Substitutions in a nanobody modelled against the protease Prp

The target was the ribosomal processing cysteine protease Prp from Bacillota.

Target sequence: MTKVRFFLSAQGIHGFEIKDHSGYADHGQDIVCAAISALGQTAVIGLTEVLGMDCSVDIRDAYLACYLPKEMAPAVWEHSQTLLQTLYRGLTAIQAEYPDYLRIREVEQR

Starting nanobody, numbered sequentially along the chain: QVQLQESGGGLVQAGGSLRLSCAASGNISNIYRIGWYRQAPGKEREFVAAINSGGGTSYADSVKGRFTISRDNAKNTVYLQMNSLKPEDTAVYYCASPLNGYWGQGTQVTVSS

All structures and binding outcomes were computational predictions, not measurements.

1. The first trial combined p.Asn100Ile and p.Tyr102Asp in CDR3 of the starting nanobody, which served as the template. The predicted outcome was a large loss of affinity. Ile100 packed against the target's helical Tyr88 and Arg89 but lacked the backbone hydrogen bond Asn100 had made to Arg89. Tyr102 had packed against and hydrogen-bonded to that arginine, whereas Asp102 made no stable contact. Either substitution could have been responsible.

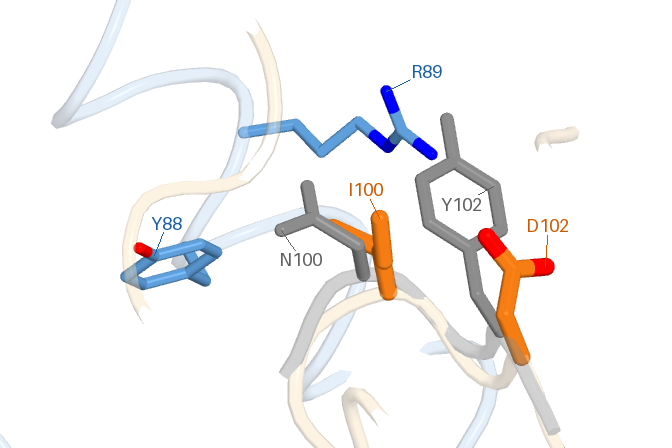
p.Asn100Ile and p.Tyr102Asp beside Tyr88 and Arg89, with old side chains gray, new ones orange and target residues blue. Here and below, any dashes link polar atoms that lie close in one sampled model; the text counts only contacts that most of the models share.

2. On prediction, p.Leu99Met in CDR3 made binding much stronger. Like leucine, methionine packed against the target's Phe6, Leu8, Ile13, Tyr88 and Glu106, a largely hydrophobic site between strands and helix. The nanobody's Tyr32 and Pro98 gained packing on target Glu106 and Leu8, respectively. The flexible, unbranched side chain may have allowed a closer fit. This variant became the template.

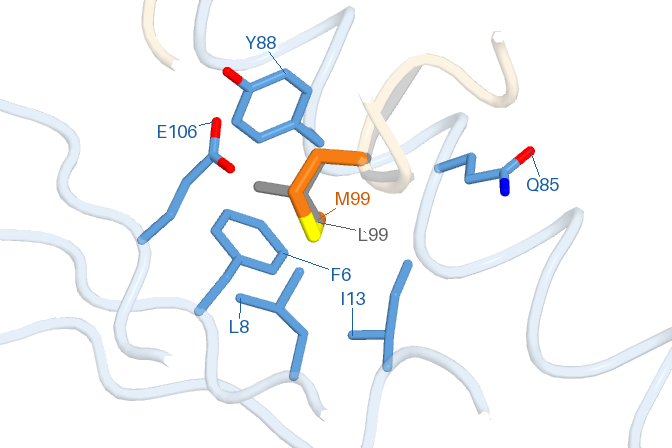
p.Leu99Met among target Phe6, Leu8, Ile13, Gln85, Tyr88 and Glu106.

3. Introduced into the new template, p.Gly101Ile in CDR3 severely impaired predicted binding. Gly101 had only grazed the target's Gln85, and the variant could not be placed with confidence. A bulky, branched residue may have crowded the helix or restricted the loop's backbone.

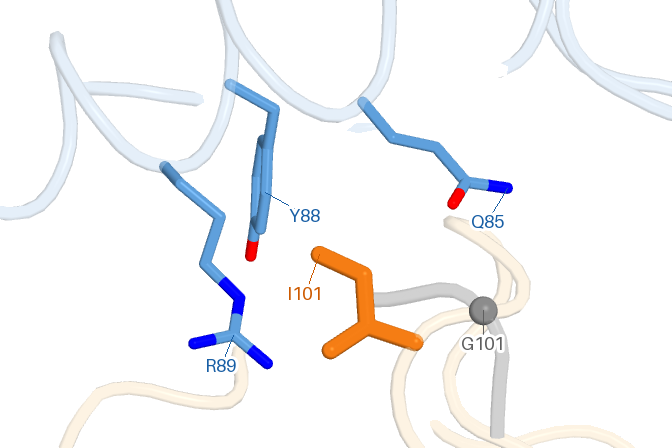
p.Gly101Ile near target Gln85, Tyr88 and Arg89.

4. With p.Asn100Leu, computed affinity showed little departure from the template. Leucine kept the backbone hydrogen bond to target Arg89 and added packing against Tyr88 and Arg89, without evident benefit. Asn100 was retained.

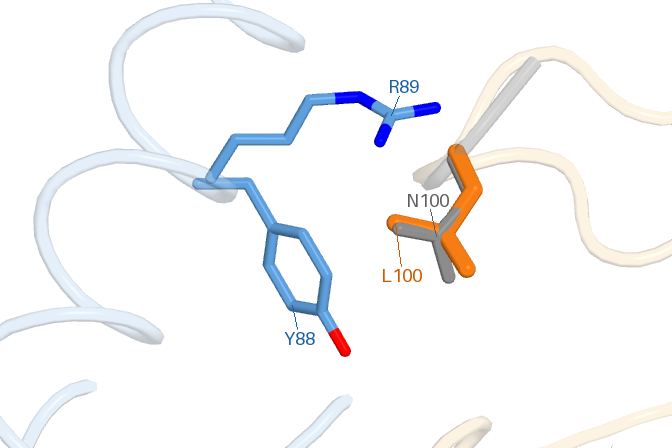
p.Asn100Leu beside target Tyr88 and Arg89.

5. Following p.Asn30Ser in CDR1, predicted binding stayed about the same. Neither small polar residue made lasting contact with the target, consistent with a position outside the interface. The substitution was not kept.

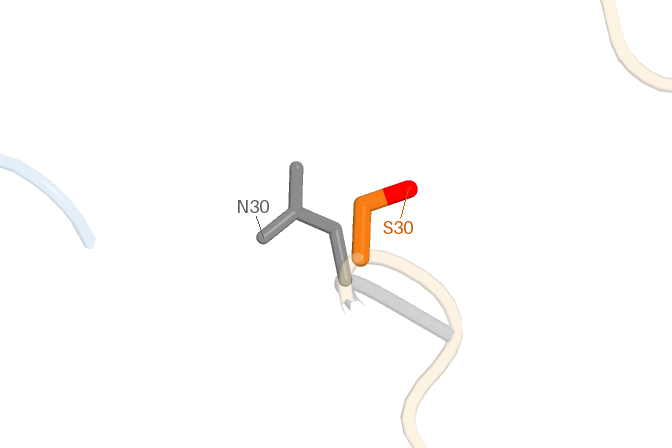
p.Asn30Ser, with no target residue close enough to be drawn.

6. Modelled affinity after p.Arg33Gly in CDR1 stood far below that of the template. Arg33 had packed against Glu106 on a target strand, and with glycine no reliable binding arrangement emerged. A side chain covering this acidic surface appeared to be needed.

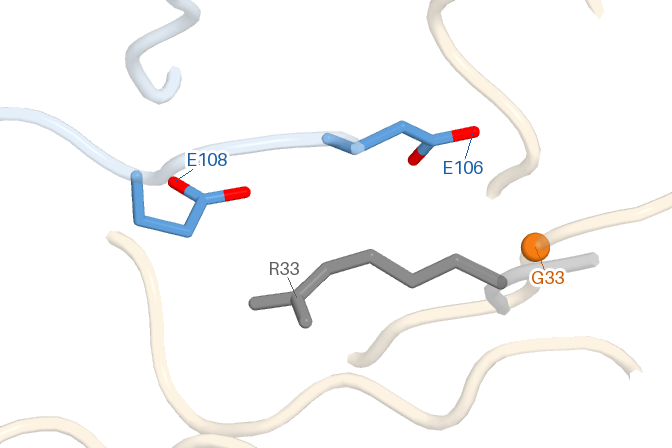
p.Arg33Gly opposite target Glu106 and Glu108.

7. For p.Tyr32Thr in CDR1 together with p.Tyr102Val, the predicted outcome was a loss of affinity. Position 32 exchanged packing on target Glu106 for a hydrogen bond to Tyr88, while Val102 lost the tyrosine's hold on Arg89. The nanobody's Pro98 also ceased packing on target Leu8, and Asn100 lost its backbone bond to Arg89. The new hydrogen bond apparently did not compensate.

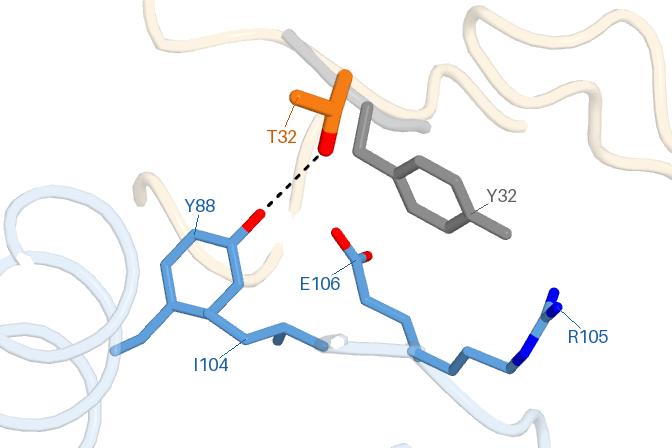
p.Tyr32Thr near target Tyr88, Ile104, Arg105 and Glu106.

8. According to the prediction, p.Arg33Ala made binding much weaker. As with glycine, the complex was too uncertain to interpret. This suggested that the missing side chain against target Glu106, more than glycine's flexibility, explained both results.

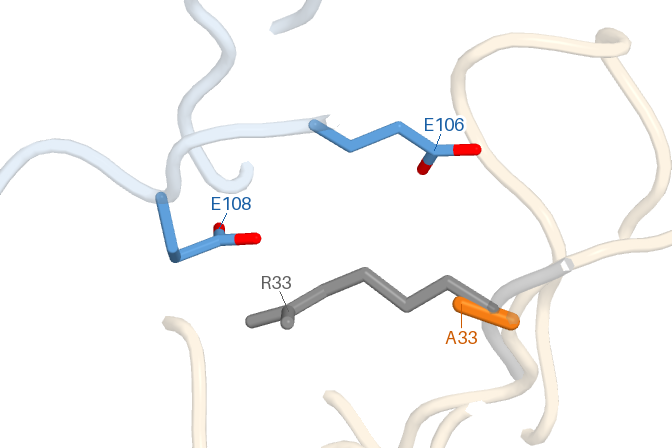
p.Arg33Ala near target Glu106 and Glu108, with the variant laid onto the earlier design's pose.

9. Placed together in the template, p.Met99Ile and p.Asn100Asp greatly impaired modelled binding. Ile99 touched the same target residues as methionine, and Asp100 added a salt bridge to target Arg89. However, the nanobody's Tyr32 left Glu106, and Pro98 lost both its packing on Leu8 and its backbone bond to Gln85. Branching at position 99 may have unseated the loop, although that substitution was not tested alone.

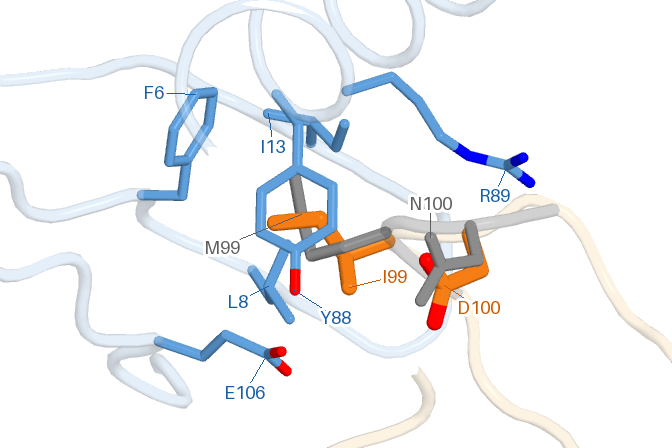
p.Met99Ile and p.Asn100Asp with target Phe6, Leu8, Ile13, Tyr88, Arg89 and Glu106.

10. Pairing p.Pro98Leu in CDR3 with p.Tyr102Asp gave a steep decline in predicted affinity from the template. Leu98 preserved proline's contacts with target Leu8 and Gln85. Asp102 again failed to engage Arg89 despite their opposite charges, and the nanobody's Asn100 lost its backbone bond to that residue. Removing either the rigid proline or the aromatic ring could have contributed.

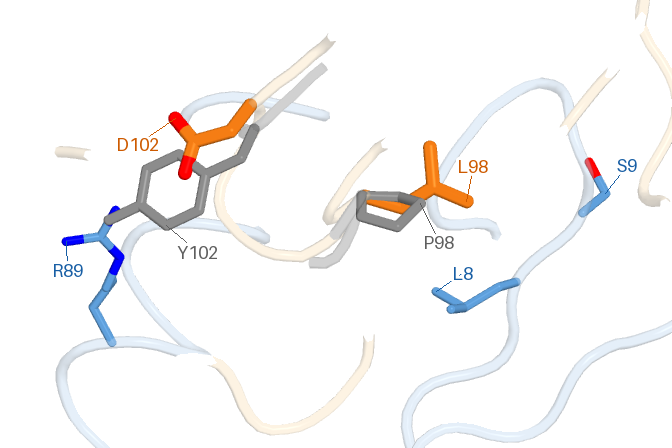
p.Pro98Leu and p.Tyr102Asp near target Leu8, Ser9 and Arg89.

11. With p.Gly54Asp and p.Ser58Asp in CDR2, predicted binding went up. Neither original residue had maintained contact with the target. Asp54 remained unengaged, but Asp58 formed a salt bridge with Arg110 in the target's C-terminal loop. This charge pair was the likelier source of the gain, though the substitutions were not separated. Both entered the template, alongside Met99.

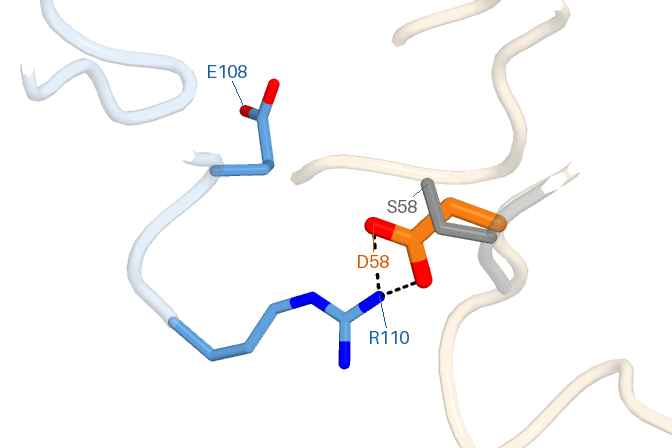
p.Ser58Asp near target Glu108 and Arg110.

12. Computed affinity after p.Arg33His stood about level with that of the template. In this background, Arg33 packed on target Glu106 and formed a salt bridge with Glu108. Histidine packed on both and hydrogen-bonded to Glu108. Given the glycine and alanine results, polar bulk seemed to matter more than a full positive charge. Arg33 was retained.

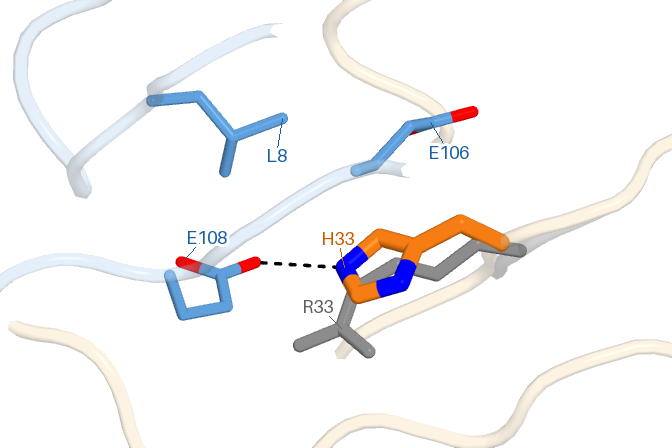
p.Arg33His beside target Leu8, Glu106 and Glu108.

13. For p.Tyr102Phe, the predicted outcome was essentially no change in affinity. Tyrosine's hydrogen bond to target Arg89 gave way to packing by phenylalanine. Aromatic rings associate favorably with arginine, which may explain why the hydroxyl was dispensable. The template kept Tyr102.

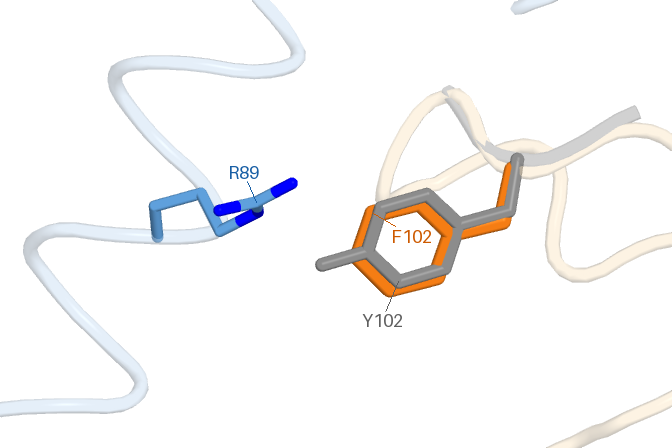
p.Tyr102Phe beside target Arg89.

14. On prediction, the reversions p.Asp58Ser and p.Met99Leu made binding much weaker. Ser58 lost the salt bridge to target Arg110. Leu99 occupied the same site as methionine, but the nanobody's Tyr32 lost Glu106, and Pro98 lost Leu8 and Gln85. This largely mirrored trial 2, although the cost could not be divided between the reversions.

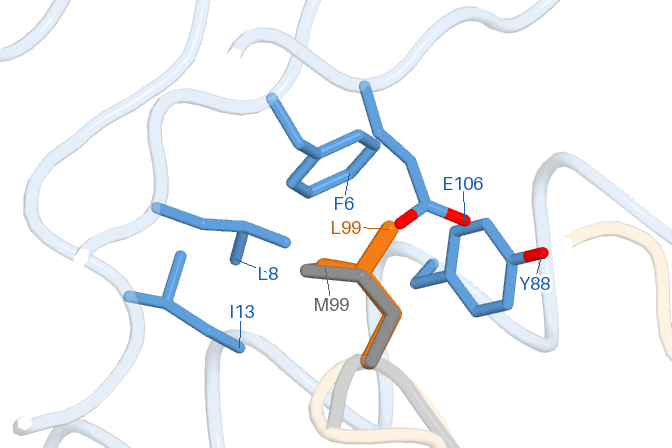
p.Met99Leu among target Phe6, Leu8, Ile13, Tyr88 and Glu106.

15. Introduced into the template that now carried the CDR2 aspartates, p.Asn100Leu did not appreciably alter predicted binding. Both residues packed on target Arg89 and bonded to it through the backbone, and leucine also reached Tyr88. As in trial 4, extra hydrophobic contact brought no advantage, and Asn100 stayed.

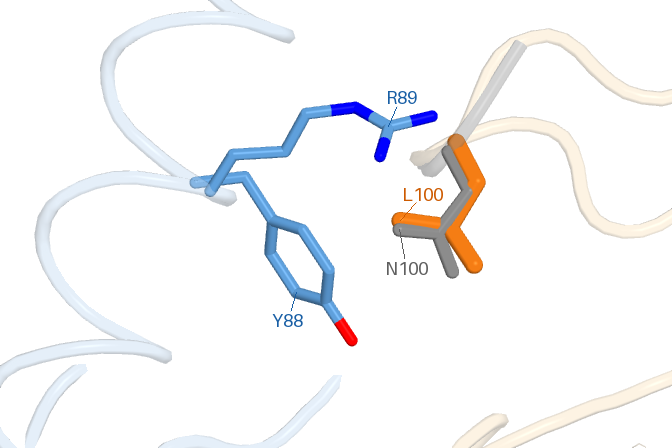
p.Asn100Leu in the updated template, beside target Tyr88 and Arg89.

16. With p.Pro98Lys, computed affinity declined sharply from the template. Lysine kept the contacts with target Leu8 and Gln85, and added a hydrogen bond to the Ser9 backbone and a salt bridge to Glu108. These contacts did not explain the loss. Proline's restraint on the loop may have been worth more than the new interactions.

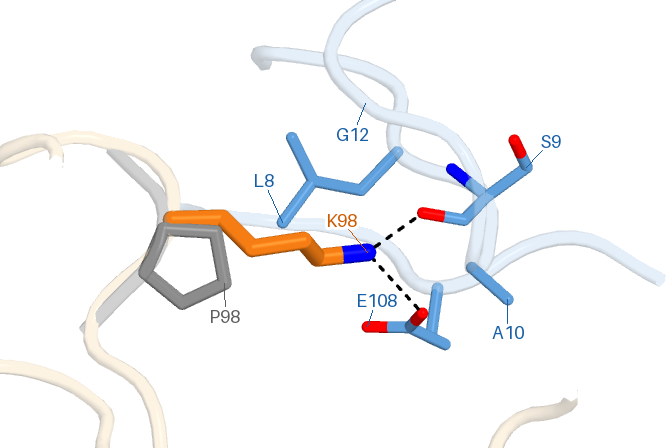
p.Pro98Lys near target Leu8, Ser9, Ala10, Gly12 and Glu108.

17. Following p.Tyr102Pro, predicted binding went down. The hydrogen bond to target Arg89 disappeared, and proline made no persistent contact in its place. Set against the tolerated phenylalanine, this suggested a need for an aromatic ring, though proline may also have distorted the backbone.

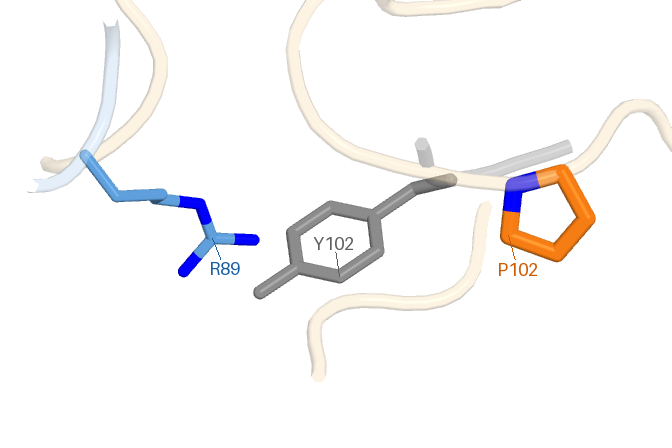
p.Tyr102Pro near target Arg89.

18. Modelled affinity after p.Pro98His and p.Gly101Ala stood far below that of the template. His98 kept the backbone bond to target Gln85 but lost Leu8, while Ala101, like glycine, only brushed Gln85. The nanobody's Met99 and Asn100 gained hydrogen bonds to Gln85 and the Ser9 backbone, respectively. Meanwhile, its Tyr32 lost Glu106, framework Arg45 lost its bond to the Ala10 backbone, and Asn100 lost its bond to Arg89. The interface appeared to have shifted, through either substitution or both.

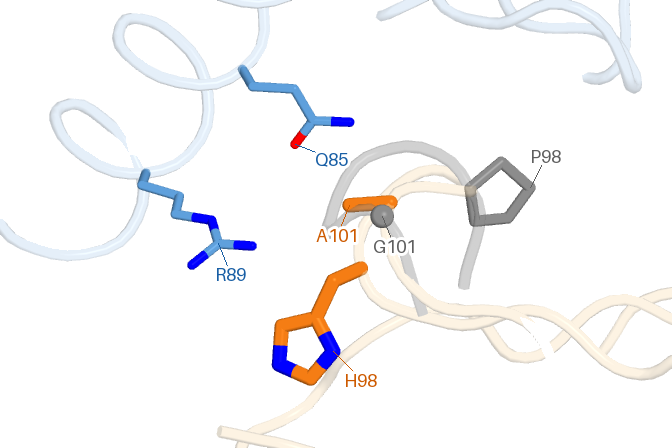
p.Pro98His and p.Gly101Ala near target Gln85 and Arg89, with the old binder laid onto the new pose.

19. For p.Pro98Phe, the predicted outcome was a loss of affinity. Phenylalanine kept the contacts with target Leu8 and Gln85 and extended to Ala10, Gln11 and Gly12, but the nanobody's framework Tyr37 stopped packing on Glu108. As with the other replacements here, a larger side chain apparently could not make up for proline's compact, rigid ring.

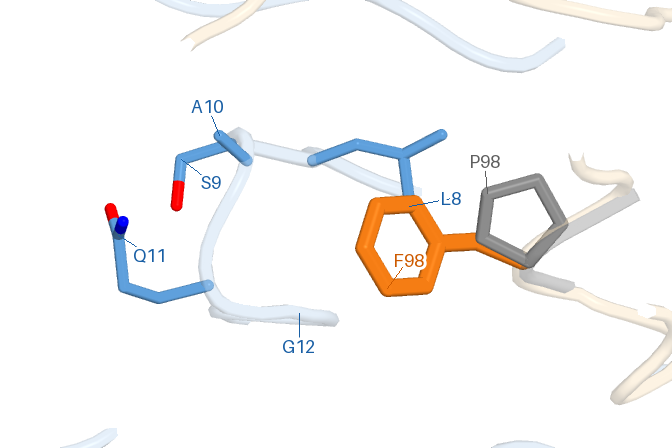
p.Pro98Phe near target Leu8, Ser9, Ala10, Gln11 and Gly12.

The best design overall was the template from trial 11, carrying p.Gly54Asp, p.Ser58Asp and p.Leu99Met. Its interface was modelled with confidence, and its predicted binding was much stronger than that of the starting nanobody.

Final sequence: QVQLQESGGGLVQAGGSLRLSCAASGNISNIYRIGWYRQAPGKEREFVAAINSDGGTDYADSVKGRFTISRDNAKNTVYLQMNSLKPEDTAVYYCASPMNGYWGQGTQVTVSS

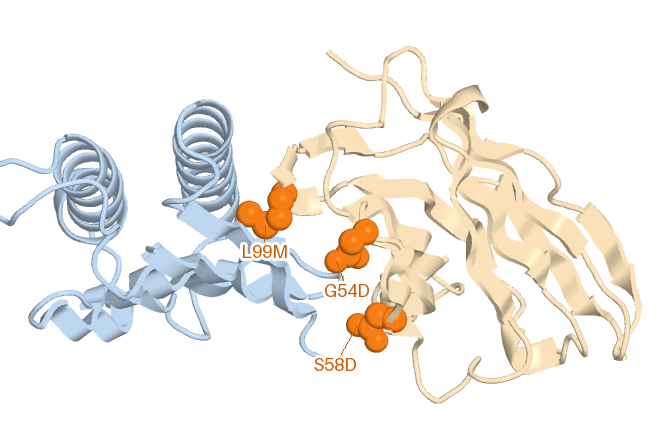
The final complex, with the target pale blue, the binder pale orange and side chains differing from the start as orange spheres.

Against Prp, the predictions favored methionine at nanobody position 99, in the site formed by target Phe6, Leu8, Ile13, Tyr88 and Glu106, flanked by Pro98 and probably Gly101. They favored a sizeable polar residue at 33, arginine or histidine, facing target Glu106 and Glu108, and an aromatic residue at 102 against Arg89. Aspartate at 58, opposite target Arg110, was also favored, though gained only together with Asp54. Position 100 accepted asparagine or leucine, each bonding to Arg89 through its backbone.

The nanobody's Tyr32 packed on target Arg105 and Glu106, and its Tyr37, Arg45, Phe47 and Tyr59, which were never varied, engaged the surface at Ala10, Gln11, Glu108 and Arg110. The predictions disfavored very small residues at 33, replacement of Pro98, bulk at 101 and non-aromatic residues at 102. Branched residues at 99 also fared worse than methionine, and added contacts within CDR3 did not by themselves improve predicted binding.